Student: The target is a response regulator receiver protein from Deinococcaceae: MSAPHLLLVDDERQILELLELTLTMNGFMVSTAQSGAEAVDLAAQRHFDLILLDVVMTPCDGFETARQLRARPGCPPIVFLTGLGGDDERQRGLDLGAAYLVKPFRPAQLLDTIRATLA

The starting nanobody, numbered sequentially along its chain, is: QVQLVESGGGVVQPGRSLRLSCAASGFTSSILLDGWYRQAPGKQRELVASIITHYEWINYADSVKGRFTISRDNSKNTMYLQMNSLKPEDTAVYYCATLMRVRGRVETYWGQGTQVTVSS

Co-folded model of the target and the binder:
């Protein structure tokens, strides 16, 4: 079986590097994007098994990025990563994605969510 | 050049402790993910524990939670694995590894391994 290929989307370079290293060590193939526009471009070029998508990004936030991704057929599951856990933001994440995680989260929470979403 | 050197392996009785060390040199990245893997005879290599430089971003395999502790001394560029309450099923060659981004790629660096044997 081939390793699942994940797309990580966050405009904070340190977060991308932390997640990329973590997921690579745990047996995933990983591509990264620092913007919603880059994420949409990458997803148009190749298949991903899951997209990890930060909500707070500029100029195009994660919810708008998810809407653009889902406009294409065959959009993989999206897991939102968010710095805020307000009820309105949570509901928007659930409406647009398979799951969400509120920062800060532990590596085990991330891995469990990814594995459950891919299952 | 990047080098990882493990030490601290040995033969111990069940219930005893060992502390593994992994000294690293030649790294230039500000973010490093350090990890310990183990491989028992006839089994696939498995990740045991991991830690990121400068963060409390730590993960353990279920089989070692509560018994093993990973830590890092950044001033010595050395990571440790404290292994308490050792069991025969912990017998394996233990490898340290470090992942970092080098010129746009994630590179993995491995030590040569150290044997841990737990037997009565």
């Amino acid at each position: 079986m081939s390793a699942p290929h994940l797309l990580l989307v966050d405009d904070e370079r340190q977060i991308l590097e932390l997640l990329e290293l973590t997921l690579t060590m745990n047996g995933f193939m990983v591509s990264t994007a620092q913007s919603g526009a880059e994420a949409v471009d990458l997803a148009a070029q190749r298949h991903f098994d899951l997209i990890l998508l930060d909500v707070v990004m500029t100029p195009c936030d994660g919810f708008e990025t998810a809407r653009q991704l889902r406009a294409r057929p065959g959009c993989p599951p999206i897991v939102f990563l968010t710095g805020l856990g307000g009820d309105d933001e949570r509901q928007r994440g659930l409406d647009l994605g398979a799951a969400y995680l509120v920062k800060p989260f532990r590596p085990a929470q991330l891995l469990d969510t990814i594995r459950a979403t891919l299952a | 050049q990047v080098q990882l050197v493990e030490s601290g392996g040995g033969v111990v009785q069940p219930g005893r402790s060992l502390r593994l060390s992994c000294a690293a040199s030649g790294f230039t990245s500000s973010i490093l993910l350090d990890g310990w893997y183990r491989q028992a005879p006839g089994k696939q290599r498995e990740l045991v524990a991991s830690i990121i430089t400068h963060y409390e971003w730590i993960n353990y395999a279920d089989s070692v939670k509560g018994r093993f502790t990973i830590s890092r001394d950044n001033s010595k560029n050395t990571m440790y694995l404290q292994m308490n309450s050792l069991k025969p099923e912990d017998t394996a060659v233990y490898y340290c590894a470090t992942l970092m981004r080098v010129r746009g790629r994630v590179e993995t660096y491995w030590g040569q391994g150290t044997q841990v044997t737990v037997s009565s």

Tutor: Every structure and binding outcome here is computed rather than measured.

Student: The first candidate combines I31S and G35W in CDR1. Ile31 rests against target Glu17, and Gly35 grazes target Met25. Is predicted binding tighter, looser or the same?

Tutor: Far looser, with no reliable binding arrangement. Tryptophan may be too bulky beside Met25, and serine gives up nonpolar surface, but either could be responsible.

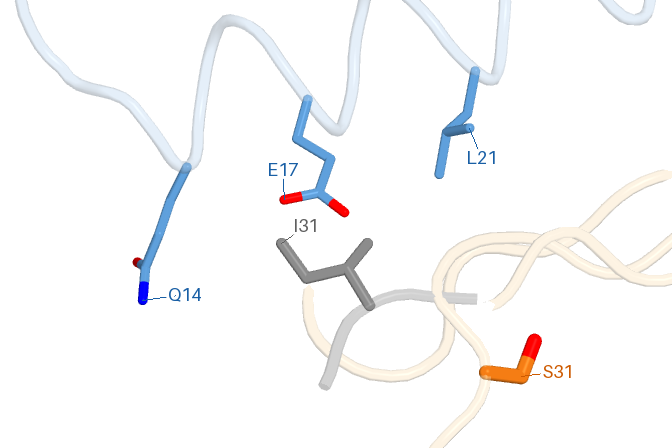
I31S overlaid on the incumbent's pose near target Gln14, Glu17 and Leu21, with the old side chain gray, the new orange and the target residues blue. These views use one predicted model apiece and draw its polar contacts as dashes; some don't hold up in repeat predictions, and the text doesn't count them.

Student: In CDR2, Trp57 touches target Leu18, Leu19, Thr22, Phe105, Arg106 and Pro107, and hydrogen-bonds to Thr22. Would W57S help or hurt?

Tutor: It hurts badly in the prediction, leaving no dependable complex. Serine presumably cannot replace a broad ring that spans a target helix and the neighboring loop.

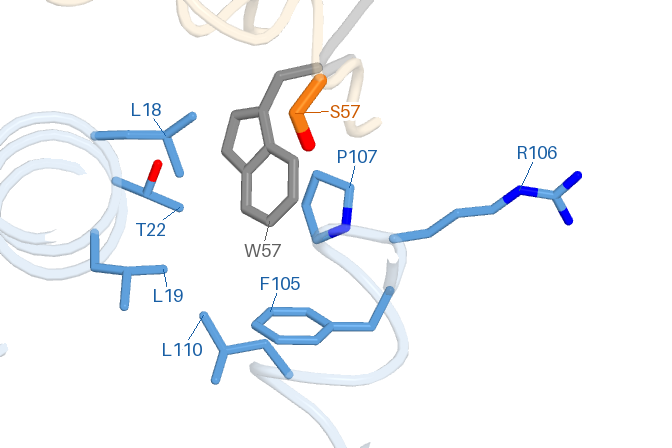
W57S overlaid on the incumbent's pose, with target residues including Leu18, Thr22, Phe105 and Pro107.

Student: Gain, loss or no change from L32N with V106A? CDR1's Leu32 has no consistent target contact, while CDR3's Val106 meets target Glu20, Leu21 and Thr24.

Tutor: A large predicted loss, and the binder's placement becomes uncertain. Alanine would cover less of the helix, and asparagine might unsettle CDR1.

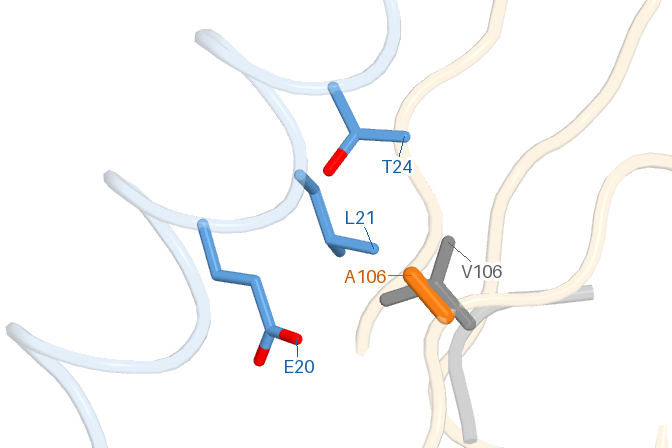
V106A beside target Glu20, Leu21 and Thr24.

Student: CDR2's Tyr55 lies against target Leu18. What is the verdict on Y55F?

Tutor: Predicted binding is about the same, so the incumbent stays. Phe55 makes no lasting contact, suggesting that neither the hydroxyl nor this touch on Leu18 matters much here.

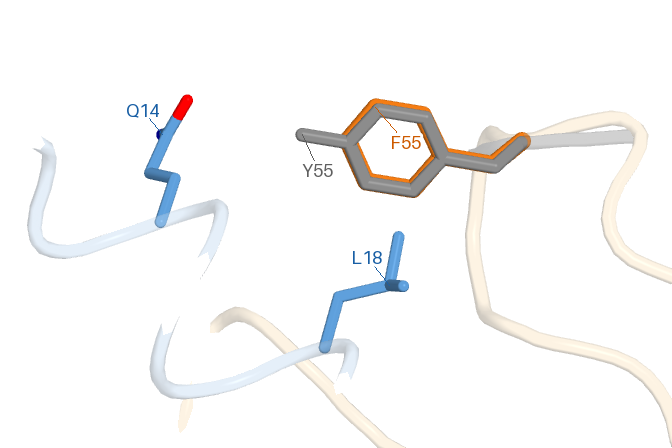
Y55F beside target Gln14 and Leu18.

Student: CDR2's Ile52 brushes target Leu18. CDR3's Arg101 touches target Glu17 and forms a salt bridge with Glu20. Would I52M with R101H help or hurt?

Tutor: The pair is predicted to hurt greatly, and no clear pose emerges. Histidine, shorter and mostly neutral, probably cannot keep the salt bridge, though methionine may contribute too.

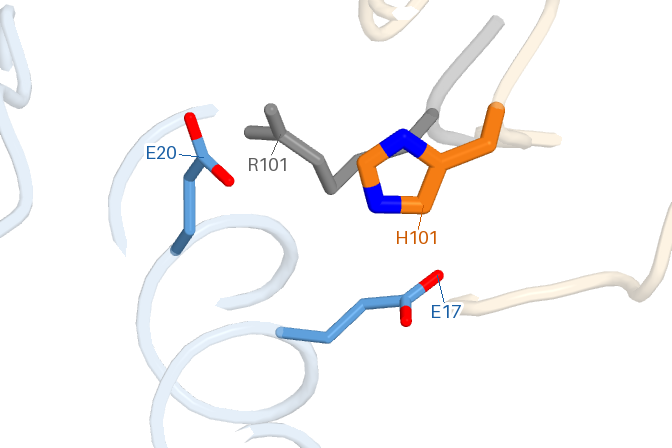
R101H overlaid on the incumbent's pose near target Glu17 and Glu20.

Student: CDR1's Leu33 sits against target Leu21 and Met25. Gain, loss or no change from L33I?

Tutor: A predicted gain, making this the incumbent. Ile33 keeps both contacts and adds target Thr22. Branching closer to the backbone seems to fit this helix face better while remaining hydrophobic.

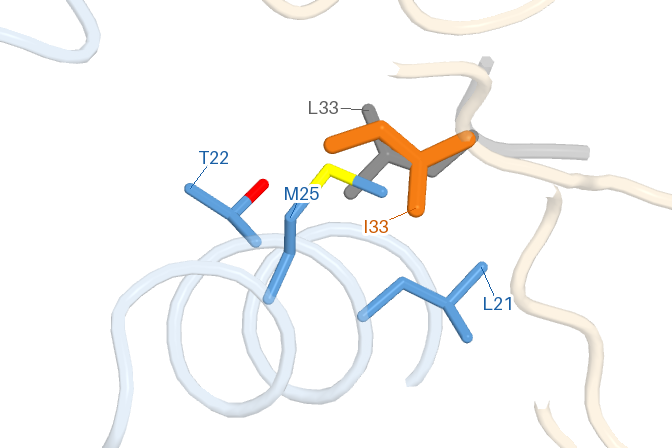
L33I beside target Leu21, Thr22 and Met25.

Student: The binder's Ile52 now rests on target Leu18, and CDR3's Leu99 on target Thr24 and Met25. Tighter, looser or the same with I52V and L99V?

Tutor: Looser, as modelled. Both valines keep those partners, and Val99 adds target Leu21, but the binder's Arg101 stops touching target Glu17. Shorter side chains may fill the interface less snugly, even with an extra neighbor.

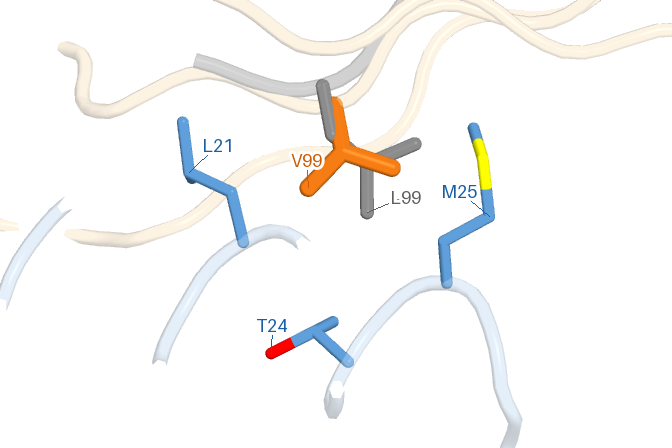
L99V beside target Leu21, Thr24 and Met25.

Student: Would G35A alone help or hurt, given that the binder's Gly35 only skims target Met25?

Tutor: It hurts severely in the model, with no convincing complex. Perhaps even a methyl group crowds Met25, or the nanobody needs glycine's backbone freedom here.

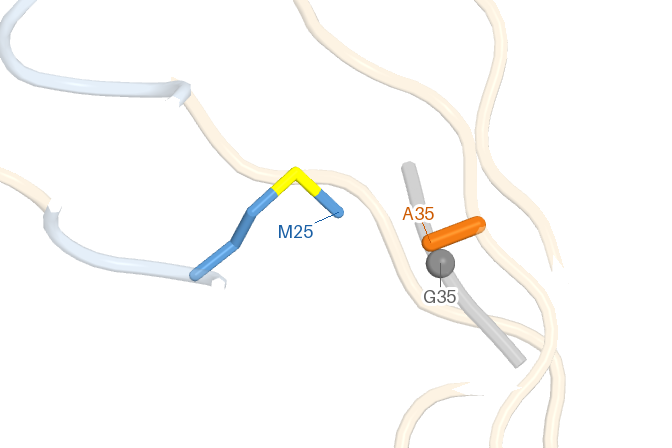
G35A beside target Met25.

Student: In the incumbent, Ile31 lightly touches target Glu17 and Leu21, and Leu32 grazes that same leucine. Gain, loss or no change from I31L with L32F?

Tutor: A computed gain, and both mutations carry forward. Leu31 settles against Glu17 and Leu21, Phe32 still only grazes Leu21, and the binder's Tyr55 regains contact with target Leu18. Leucine may reach the helix better while phenylalanine supports the loop, but their shares are unknown.

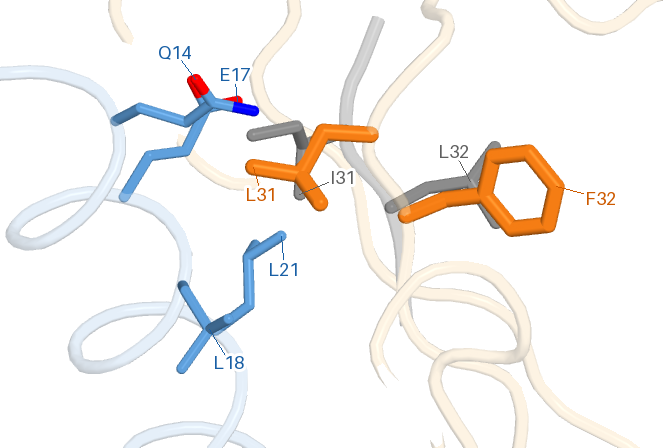
I31L and L32F near target Gln14, Glu17, Leu18 and Leu21.

Student: The binder's Arg101 touches target Glu17 and pairs with Glu20, while its Val106 meets target Glu20 and Leu21. What is the verdict on R101A with V106K?

Tutor: Much looser predicted binding, without a trustworthy pose. Alanine cannot form the salt bridge, and a lysine nearby apparently does not compensate. It may also suit Leu21 less well than the compact, nonpolar valine.

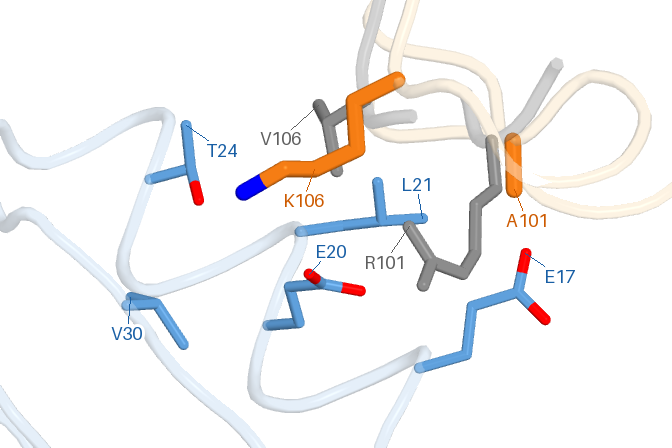
R101A and V106K overlaid on the incumbent's pose, with target residues including Glu17, Glu20, Leu21 and Thr24.

Student: Would L31T with F32V help or hurt? The binder's Leu31 contacts target Glu17 and Leu21, and its Phe32 just brushes the latter.

Tutor: It is predicted to hurt. Thr31 keeps only Glu17, and Val32 remains marginal. Elsewhere, the binder's Leu47, Tyr55 and Arg101 lose their packing against target Asn26, Leu18 and Glu17, respectively. Smaller CDR1 residues may change how the whole binder sits.

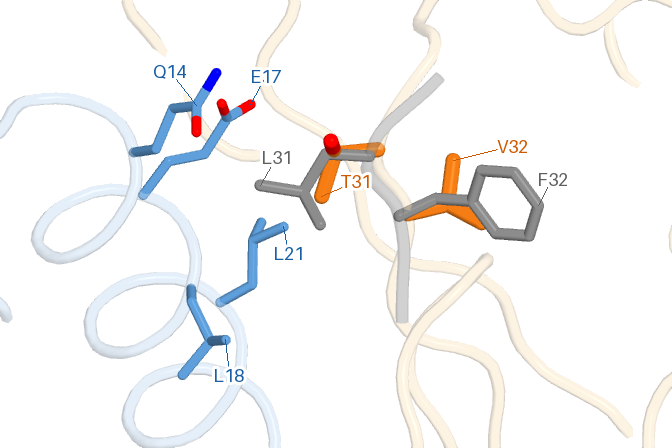
L31T and F32V near target Gln14, Glu17, Leu18 and Leu21.

Student: CDR1's Phe32 and CDR3's Met100 both make only glancing contact with target Leu21. Gain, loss or no change from F32R with M100T?

Tutor: A predicted loss. Both replacements still graze Leu21, while the binder's Tyr55 leaves target Leu18. These contacts explain little, though the hydrophobic originals might help hold the loops in shape.

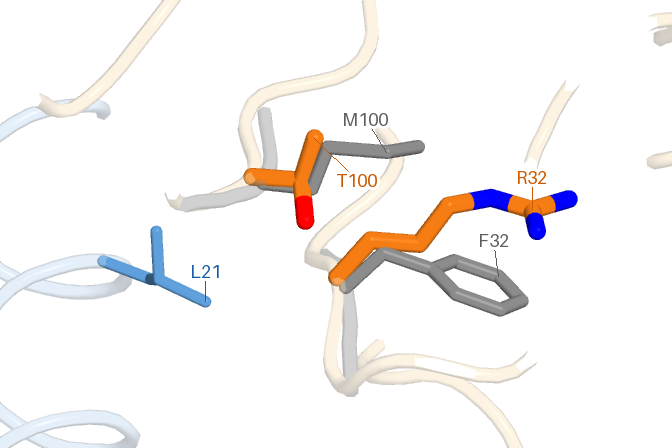
F32R and M100T beside target Leu21.

Student: The binder's Gly35 and, in CDR3, Ala97 each skim target Met25. Tighter, looser or the same with G35F and A97I?

Tutor: Far looser by prediction, with no settled placement. Added bulk probably blocks the space Met25 occupies. That fits the other Gly35 replacements, but leaves the effect of A97I itself unknown.

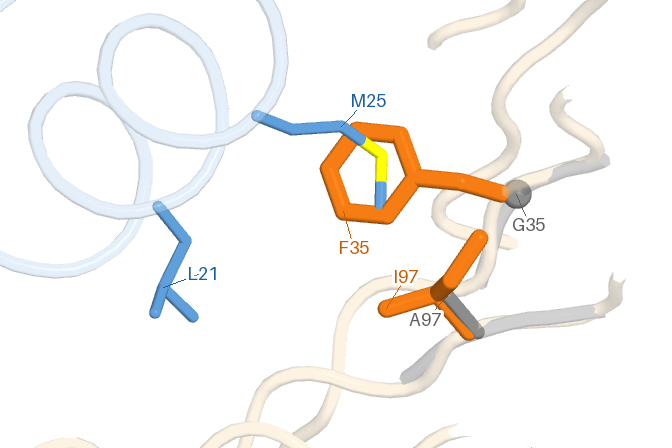
G35F and A97I overlaid on the incumbent's pose near target Leu21 and Met25.

Student: The binder's Ile33 meets target Leu21, Thr22 and Met25, and its Tyr55 meets target Leu18. Would I33A with Y55F help or hurt?

Tutor: Hurt, the model says. Ala33 loses Thr22, while Phe55 keeps Leu18. The binder's Ser50 picks up Met25, but its Trp57 loses the hydrogen bond to Thr22 and its Leu47 leaves target Asn26. Since Y55F alone is roughly neutral in the starting design, the undersized alanine is the likelier cause.

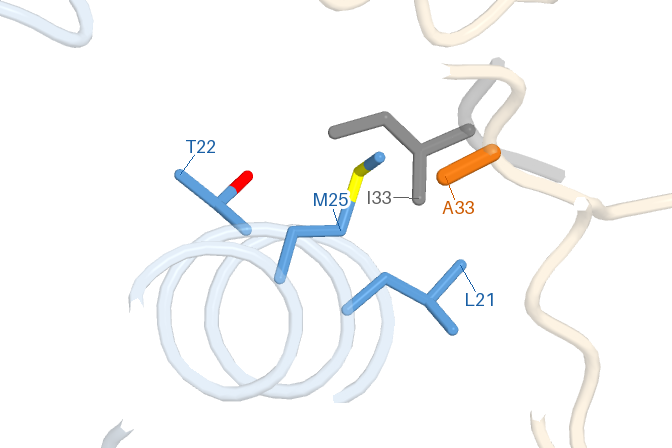
I33A beside target Leu21, Thr22 and Met25.

Student: Gain, loss or no change from I33F with I58Y? Ile33 has those same partners, and CDR2's Ile58 scarcely reaches target Pro107.

Tutor: A large computed loss, with no well-defined complex. Phenylalanine may overfill the space that suits isoleucine, although the tyrosine could also interfere.

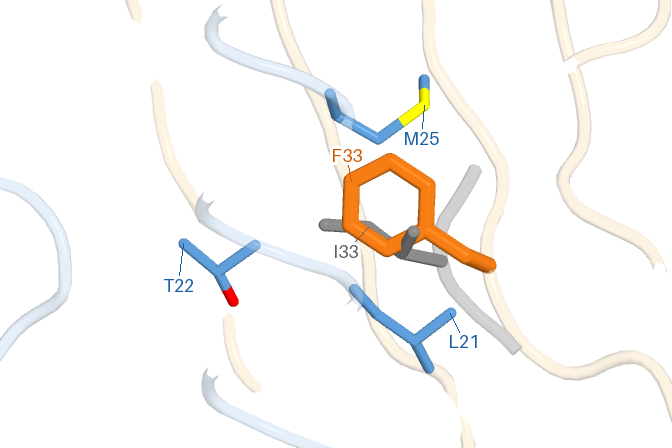
I33F beside target Leu21, Thr22 and Met25.

Student: CDR2's His54 and Glu56 have no persistent target contacts. What is the verdict on H54A with E56N?

Tutor: Tighter predicted binding, so this becomes the incumbent. Neither new residue makes a stable contact either, so contacts do not explain it. Removing a negative charge might ease the approach to a site bearing glutamates, or the loop might adopt its bound shape more readily.

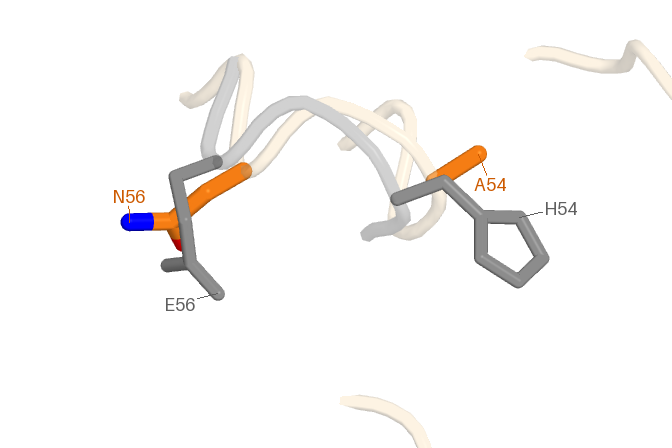
H54A and E56N, with no target residue close enough to be drawn.

Student: Which design is best overall?

Tutor: The one carrying I31L, L32F, L33I, H54A and E56N. Its predicted binding is far better than the start's, and its interface is modelled with confidence: QVQLVESGGGVVQPGRSLRLSCAASGFTSSLFIDGWYRQAPGKQRELVASIITAYNWINYADSVKGRFTISRDNSKNTMYLQMNSLKPEDTAVYYCATLMRVRGRVETYWGQGTQVTVSS

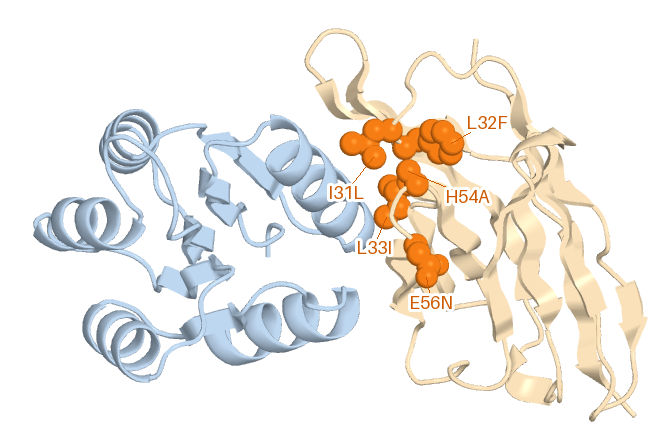
The final complex, with the target pale blue, the binder pale orange and side chains that differ from the start as orange spheres.

Student: What does this target want from a binder?

Tutor: The predictions favor closely fitted hydrophobic cover over target Leu18, Leu21 and Met25. On the binder, that means isoleucine at 33 and, as pairs, Leu31 with Phe32 and Ile52 with Leu99. They favor tryptophan at 57, hydrogen-bonding to target Thr22 and reaching target Phe105 through Pro107. Arg101 and Val106 appear worth keeping to meet target Glu20 with positive charge and compact packing, though neither is changed alone. Framework Tyr37 and Leu47 also contact target Met25, the tyrosine hydrogen-bonding to its backbone, but no candidate varies them.

The binder's position 55 tolerates phenylalanine, and Ala54 with Asn56 is preferred despite lying outside the contact surface. The predictions argue against any side chain at Gly35, and against shrinking Trp57. Less directly, from paired mutations, they also disfavor much smaller or larger residues at 33, small or polar ones at 31 and 32, and giving up the salt bridge at 101.